# Side-chain replacements in a minibinder against an Escherichia coli zinc-finger protein

The surface covered by the binder was a largely helical face of a zinc-finger-containing protein from Escherichia coli. It mixed hydrophobic and charged side chains, with short strands and loops on one side and the target's C-terminal tail on the other. The binder had 71 residues, forming three helices and a tail of its own.

Target sequence: IADVRPIVICTYCGNKAQLRKGALMPFSSTPTTENKYYWICSPCNAWVGCHKNSGRPLGTPAKENLRILRAQVRKLFDSYQQKTNISRNEANRWLSRKLNCRIHECHIGYFNESMCNRASEILITEINKLAKNTYPPDSF

Starting binder: SFERILRKLRRMMRSGKYTDDELIDVLMQFFSEAKADKTPEGKAAAKEILAMLQKALARQMRRSGELYQDY

Folding the sequences together gives this model.
Amino acid sequence: IADVRPIVICTYCGNKAQLRKGALMPFSSTPTTENKYYWICSPCNAWVGCHKNSGRPLGTPAKENLRILRAQVRKLFDSYQQKTNISRNEANRWLSRKLNCRIHECHIGYFNESMCNRASEILITEINKLAKNTYPPDSF
Amino acid sequence: SFERILRKLRRMMRSGKYTDDELIDVLMQFFSEAKADKTPEGKAAAKEILAMLQKALARQMRRSGELYQDY
Repeated sequence: IADVRPIVICTYCGNKAQLRKGALMPFSSTPTTENKYYWICSPCNAWVGCHKNSGRPLGTPAKENLRILRAQVRKLFDSYQQKTNISRNEANRWLSRKLNCRIHECHIGYFNESMCNRASEILITEINKLAKNTYPPDSF
Repeated sequence: SFERILRKLRRMMRSGKYTDDELIDVLMQFFSEAKADKTPEGKAAAKEILAMLQKALARQMRRSGELYQDY
């Protein structure tokens, strides 16, 4: 891990989170998670992962419901990027404009619940516009 | 009528007949329809559909055990 560790503060209790290897996290390990690192606030049962090959946090520690919302946004974001066939940088700029946030400050790992809901609504709307859908035959 | 749609969605959620992906696709479609309707009924429906979508996604992620751990 890097020679200078960031300070990661739990937004729920204000205490410092601790860096922990995925194999030691309170979730079931997989080959993809066991060697990753996470910043965890154990009292709050809140955590966030790191950027590849570093101790830099992807965002703020999150409890399960917030992690689910962030994952939903990420899944929708990846789908939007795939369907539009634009670069990751272009997709990031687009989303930051829609959310009215600066691109360097508009990372899913930092979103609170309100921002996650806003992002999801935007992404769902735009993905549906891209779909070449007719109504389902006779079922609706 | 959104009330008819909501009853259908609630039955789909309870039935166990649909995969998580199928439920999420349907919920996404009706969420967009409800959001496009600017009436109080449409807004209320969108809120309930978003809650259903959150439940479906949570269930999917718990079954997989890995997708949401990073955020």

Every structure and binding outcome here was computed, and none was measured. Each round made replacements in the baseline, the best design up to that point, and was judged against it.

## The second helix

In round 1, predicted binding with Phe30Leu held. The binder's phenylalanine had rested against target Phe140, whereas leucine found no lasting partner. Binder Met61 picked up target Gln72, and the baseline stayed as it was.

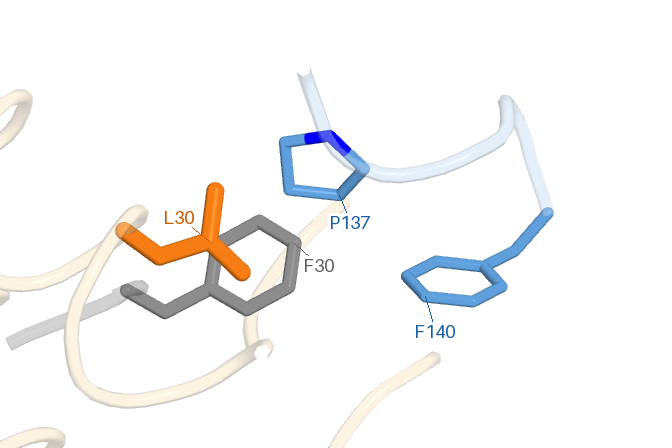
Phe30Leu near target Pro137 and Phe140, with the old side chain gray, the new one orange and target residues blue. Here and below, any dashes link polar atoms that lie close in one sampled model; only those that persist from model to model count as bonds in the text.

Round 2 placed Ser32Leu on the binder, and predicted affinity decreased. Serine had hydrogen-bonded to target Asn128, which a leucine side chain cannot do. The variant could not be placed reliably on the target, so that explanation remained an inference.

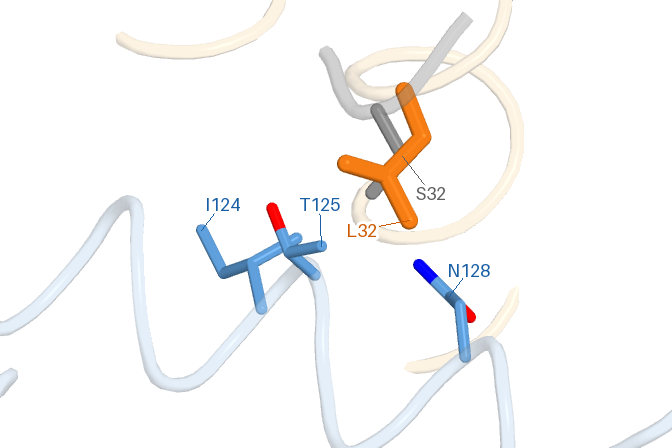
Ser32Leu beside target Ile124, Thr125 and Asn128.

## The third helix and the binder's tail

Val26Ile + Tyr68Asn, in round 3, amounted to a predicted upgrade and became the baseline. Binder position 26 had no steady partner before or after, and Asn68 gave up the tyrosine's hydrogen bond to target Glu64 and its packing on target Ile68. Meanwhile, binder Leu50 reached target Glu121, and binder Gln54 and Met61 gained contacts with target Gln72. The third helix may have settled better, but neither replacement could be credited alone.

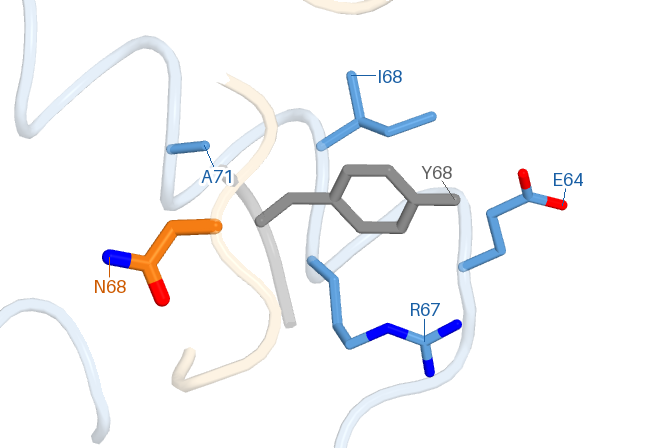
Tyr68Asn near target Glu64, Arg67, Ile68 and Ala71.

The predicted outcome of Met61Leu for target engagement, in round 4, was a loss. Methionine had lain across target Ala71, Gln72 and Lys75. The variant's placement was uncertain, but a shorter, branched side chain plausibly followed that surface less well than a flexible one.

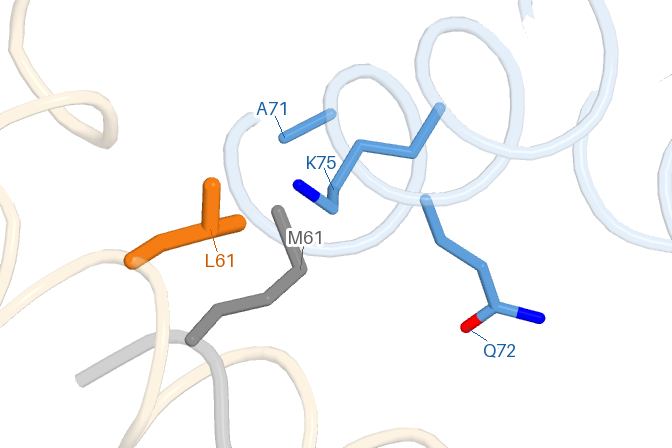
Met61Leu beside target Ala71, Gln72 and Lys75.

In round 5, Leu50Ile hindered predicted binding. Leucine had packed against target Glu121, while isoleucine only grazed target Ile124, and binder Gln54 lost its hydrogen bond to target Asn117. Branching closer to the backbone probably left too little bulk where the target could meet it.

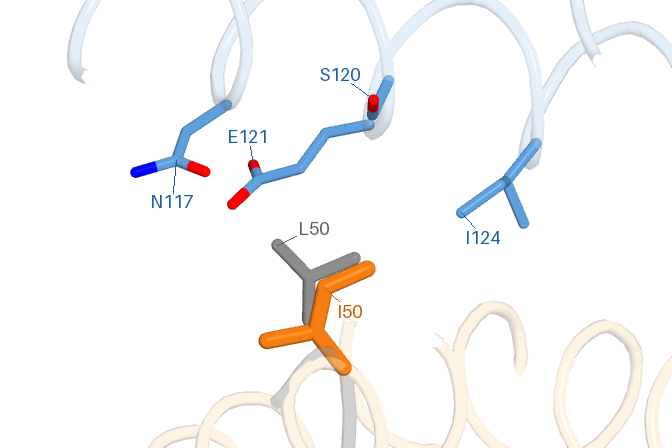
Leu50Ile facing target Asn117, Ser120, Glu121 and Ile124.

Predicted binding with Gln54Asn worsened sharply in round 6. The glutamine had linked two target helices, packing on Leu69 and Gln72, making a backbone hydrogen bond with Gln72 and hydrogen-bonding to Asn117. No dependable model of the complex emerged. Asparagine keeps the amide but is one carbon shorter, which suggested that reach mattered.

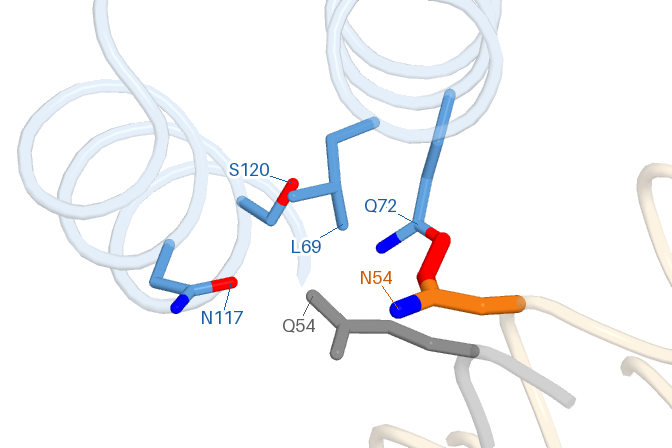
Gln54Asn among target Leu69, Gln72, Asn117 and Ser120.

Round 7 introduced Gln69Thr, and predicted affinity matched the baseline. The binder's glutamine had packed on target Phe27 and Tyr38 and made a backbone hydrogen bond with Trp47; threonine merely brushed target Arg67. Binder Asp70 also lost target Leu58, while binder Gln29 gained target Thr134. The glutamine's contacts appeared dispensable, though the replacement was not kept.

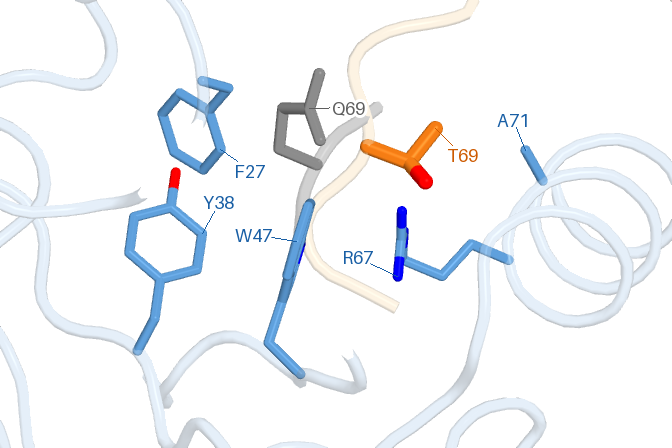
Gln69Thr near target Phe27, Tyr38, Trp47 and Arg67.

Leu67Ile, in round 8, was a predicted downgrade. The binder's leucine had packed on target Ile68, and the variant had no clear position on the target. The two side chains are equally large and similarly hydrophobic, so shape was the likelier cause.

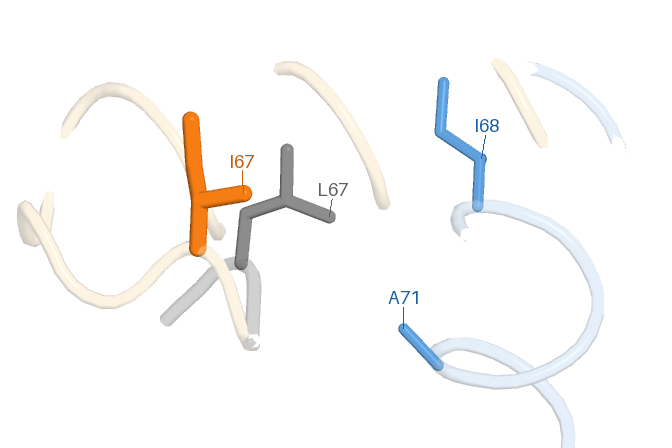
Leu67Ile beside target Ile68 and Ala71.

In round 9, the computed result of Gln69Arg was a loss of engagement. Arginine retained the contacts with target Phe27 and Trp47 but not Tyr38. Threonine had shed all of these at no evident cost, so the contacts did not explain the decline. A positive charge near target Arg67 was one possible reason.

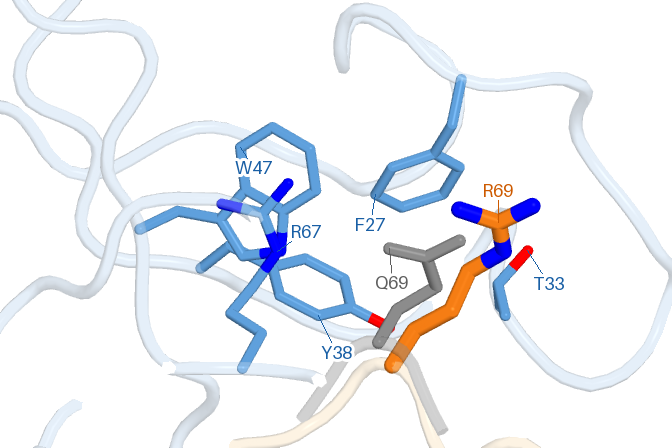
Gln69Arg near target Phe27, Tyr38, Trp47 and Arg67.

For this binder, Tyr71Lys greatly hindered predicted binding in round 10. The terminal tyrosine had packed on target Arg70 and Gly109, with a backbone hydrogen bond to Arg70 and another hydrogen bond to Arg74. The variant could not be placed with confidence. Lysine presumably suited the site poorly, removing a flat ring and bringing positive charge toward two arginines.

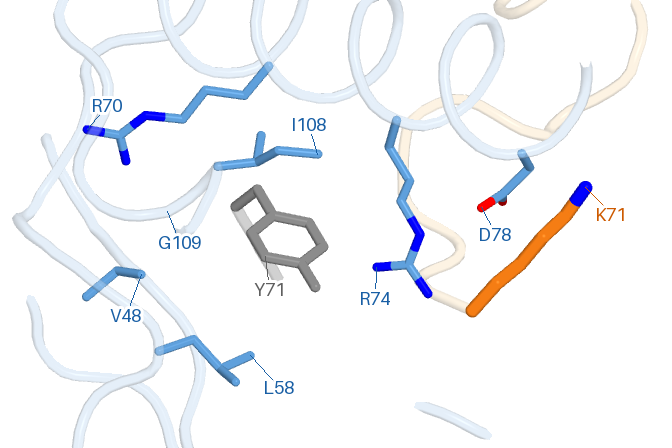
Tyr71Lys, laid onto the earlier design's pose, near target Arg70, Arg74, Ile108 and Gly109.

Predicted binding with Gln54Ile + Arg62Glu fell steeply in round 11, and the model of the complex was unreliable. Isoleucine removed the amide that had reached target Asn117, while glutamate put a like charge where arginine had formed a salt bridge with target Glu64. Either could have been responsible.

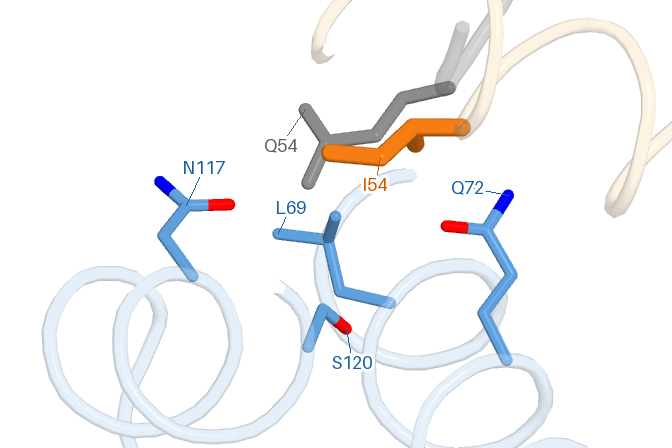
Gln54Ile among target Leu69, Gln72, Asn117 and Ser120.

Round 12 brought Ala58Thr, and predicted affinity rose greatly, giving a new baseline. Alanine had scarcely reached target Ile68 and Gln72. Threonine packed on the first and hydrogen-bonded to the second, its methyl and hydroxyl groups apparently suiting a site with one nonpolar and one polar neighbor. Binder Leu57 also gained target Leu76, although binder Met28 lost a backbone hydrogen bond with target Asn128.

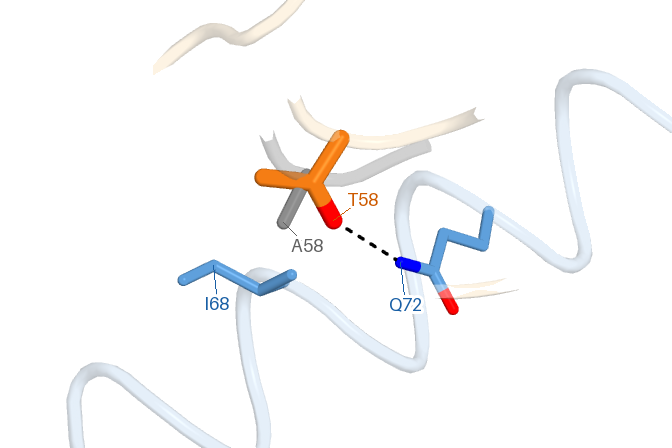
Ala58Thr beside target Ile68 and Gln72.

Gln54Glu + Asp70Glu, in round 13, was a large predicted downgrade. Binder Glu54 kept its contacts with target Gln72 but lost the bond to Asn117. Binder Glu70 still met target Gly49 and Leu58, but lacked aspartate's salt bridge with Lys36 and hydrogen bond to Tyr38. Binder Leu57 lost target Leu76, while binder Gln60 bonded to target Lys75. Both replacements broke polar contacts, and their effects could not be separated.

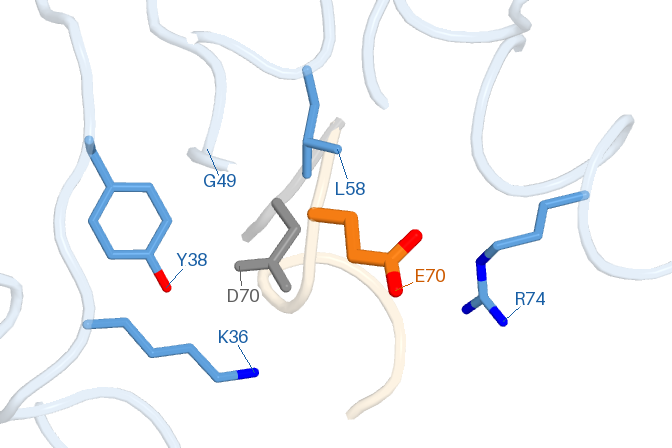
Asp70Glu near target Lys36, Tyr38, Gly49 and Leu58.

The predicted outcome of Leu50Phe, in round 14, was an improvement, and it joined the baseline. Where leucine had met only target Glu121, the ring spread over Asn117, Ser120, Glu121 and Ile124. Read alongside the isoleucine result, this suggested a site that rewarded reach and breadth rather than hydrophobicity alone.

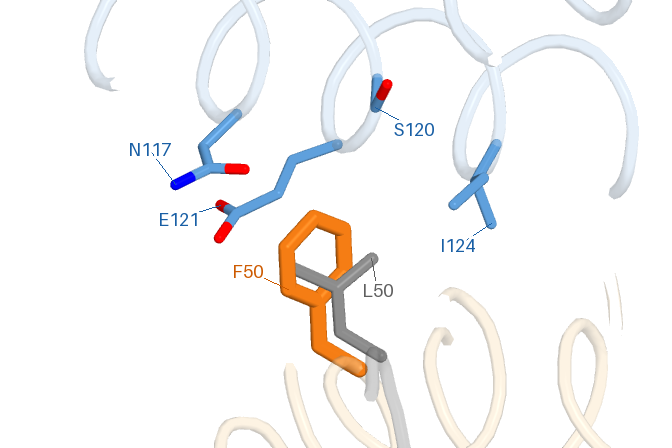
Leu50Phe facing target Asn117, Ser120, Glu121 and Ile124.

In round 15, Gln29Glu + Leu57Tyr severely hindered predicted binding. Binder position 29 lost its light contact with target Asn128, Thr134, Tyr135 and Pro136, and Tyr57 kept target Gln72 but lost Leu76. Binder Met28 regained its bond with Asn128, yet binder Lys8, Leu9 and Met12 all parted from target Phe140. The new charge or the bulkier ring may have disturbed the fit; the pair did not reveal which.

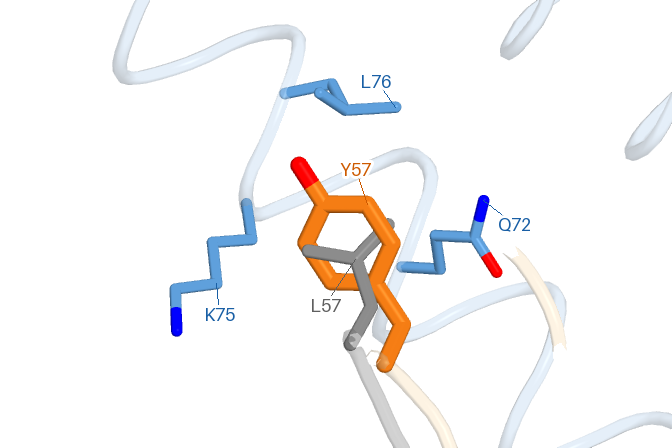
Leu57Tyr beside target Gln72, Lys75 and Leu76.

## The target's tail and last helix

Predicted binding with Gln29Val held in round 16, leaving the baseline unchanged. Glutamine had only skimmed target Asn128 and the start of the tail, and valine skimmed Asn128 alone, while binder Met28 gained target Ile127. The amide seemed to contribute little at this stage.

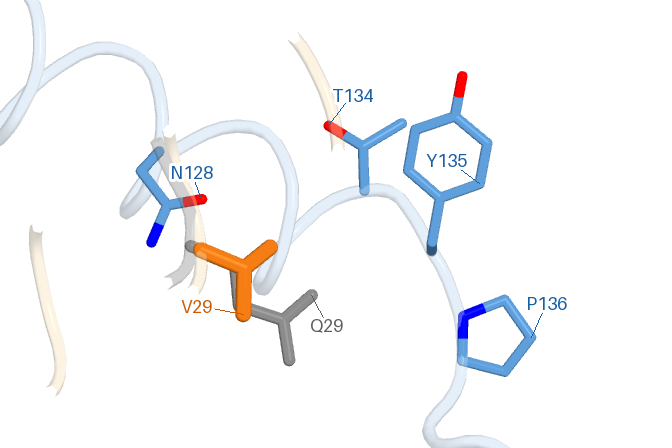
Gln29Val near target Asn128, Thr134, Tyr135 and Pro136.

Round 17 put Ile5Leu in the first helix; predicted affinity increased, and the replacement was carried forward. Leucine itself made less contact with target Phe140 than isoleucine had. However, binder Lys8 gained a hydrogen bond to the backbone of target Pro137, binder Tyr18 met Phe140, and binder Met28 met target Ile127. The benefit was probably indirect, perhaps from letting the target's tail settle against the binder.

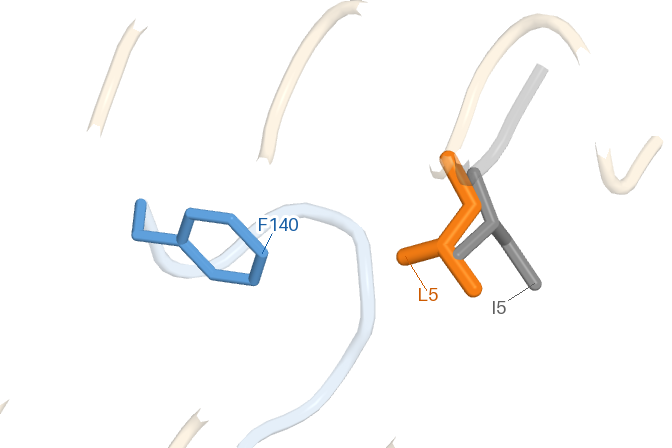
Ile5Leu beside target Phe140.

Phe30Gln, in round 18, counted as a predicted downgrade. The binder's ring by then packed on target Tyr135, Pro137 and Phe140, and glutamine kept only the last. The new contacts of binder Lys8 and Tyr18 disappeared, as did the packing of binder Gln29 on Tyr135. Since leucine had been tolerated in the starting design, the site may have needed a nonpolar side chain more than a ring specifically.

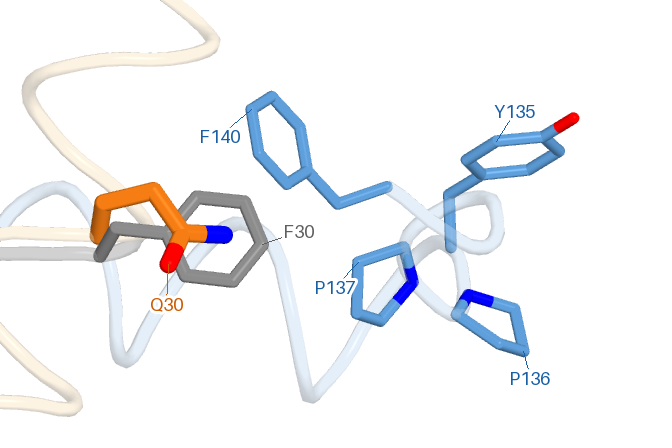
Phe30Gln near target Tyr135, Pro136, Pro137 and Phe140.

In round 19, Lys35Tyr brought no change in predicted engagement and was not retained. Lysine's salt bridge with target Glu121 gave way to packing on Glu121 and Thr125, and binder Phe31 also reached Thr125. The added packing apparently offset the lost charge pair.

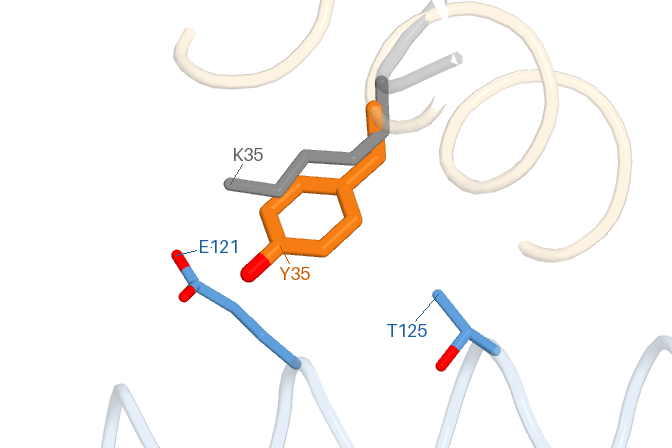
Lys35Tyr beside target Glu121 and Thr125.

## The interface as a whole

The best design carried Ile5Leu + Val26Ile + Leu50Phe + Ala58Thr + Tyr68Asn. It was predicted to bind far better than the starting design, with a confidently modelled interface.

Final binder: SFERLLRKLRRMMRSGKYTDDELIDILMQFFSEAKADKTPEGKAAAKEIFAMLQKALTRQMRRSGELNQDY

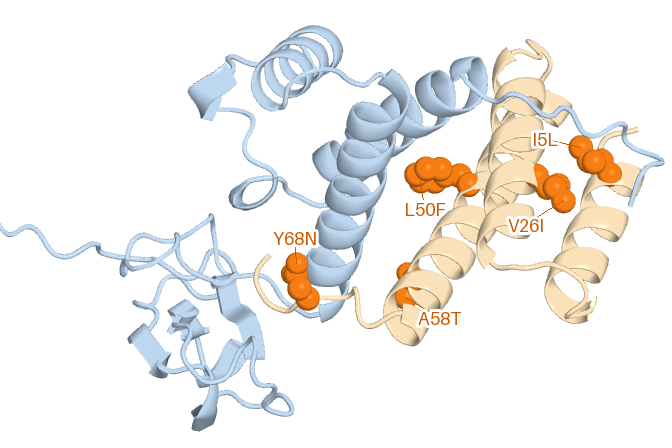
The final complex, with the target pale blue, the binder pale orange and the side chains that differ from the start as orange spheres.

The predictions favored a closely fitted third helix on the binder: a broad aromatic ring at 50, glutamine at 54 reaching target Asn117, threonine at 58 between target Ile68 and Gln72, and flexible methionine at 61. In the binder's tail they favored Leu67 against target Ile68 and Tyr71 beside the target's arginines. The case for binder Leu57, Arg62 and Asp70 was weaker, since each was changed only in a pair.

Toward the target's C-terminus, the models favored leucine at binder position 5, a nonpolar side chain at 30 and a small polar one at 32. Binder positions 29, 35 and 69 allowed some latitude. The predictions argued against shortening Gln54, placing isoleucine at 50 or 67, and bringing positive charge to 69 or 71. Even chemically similar replacements were often costly in the models, so length and branching appeared to matter as much as chemical class.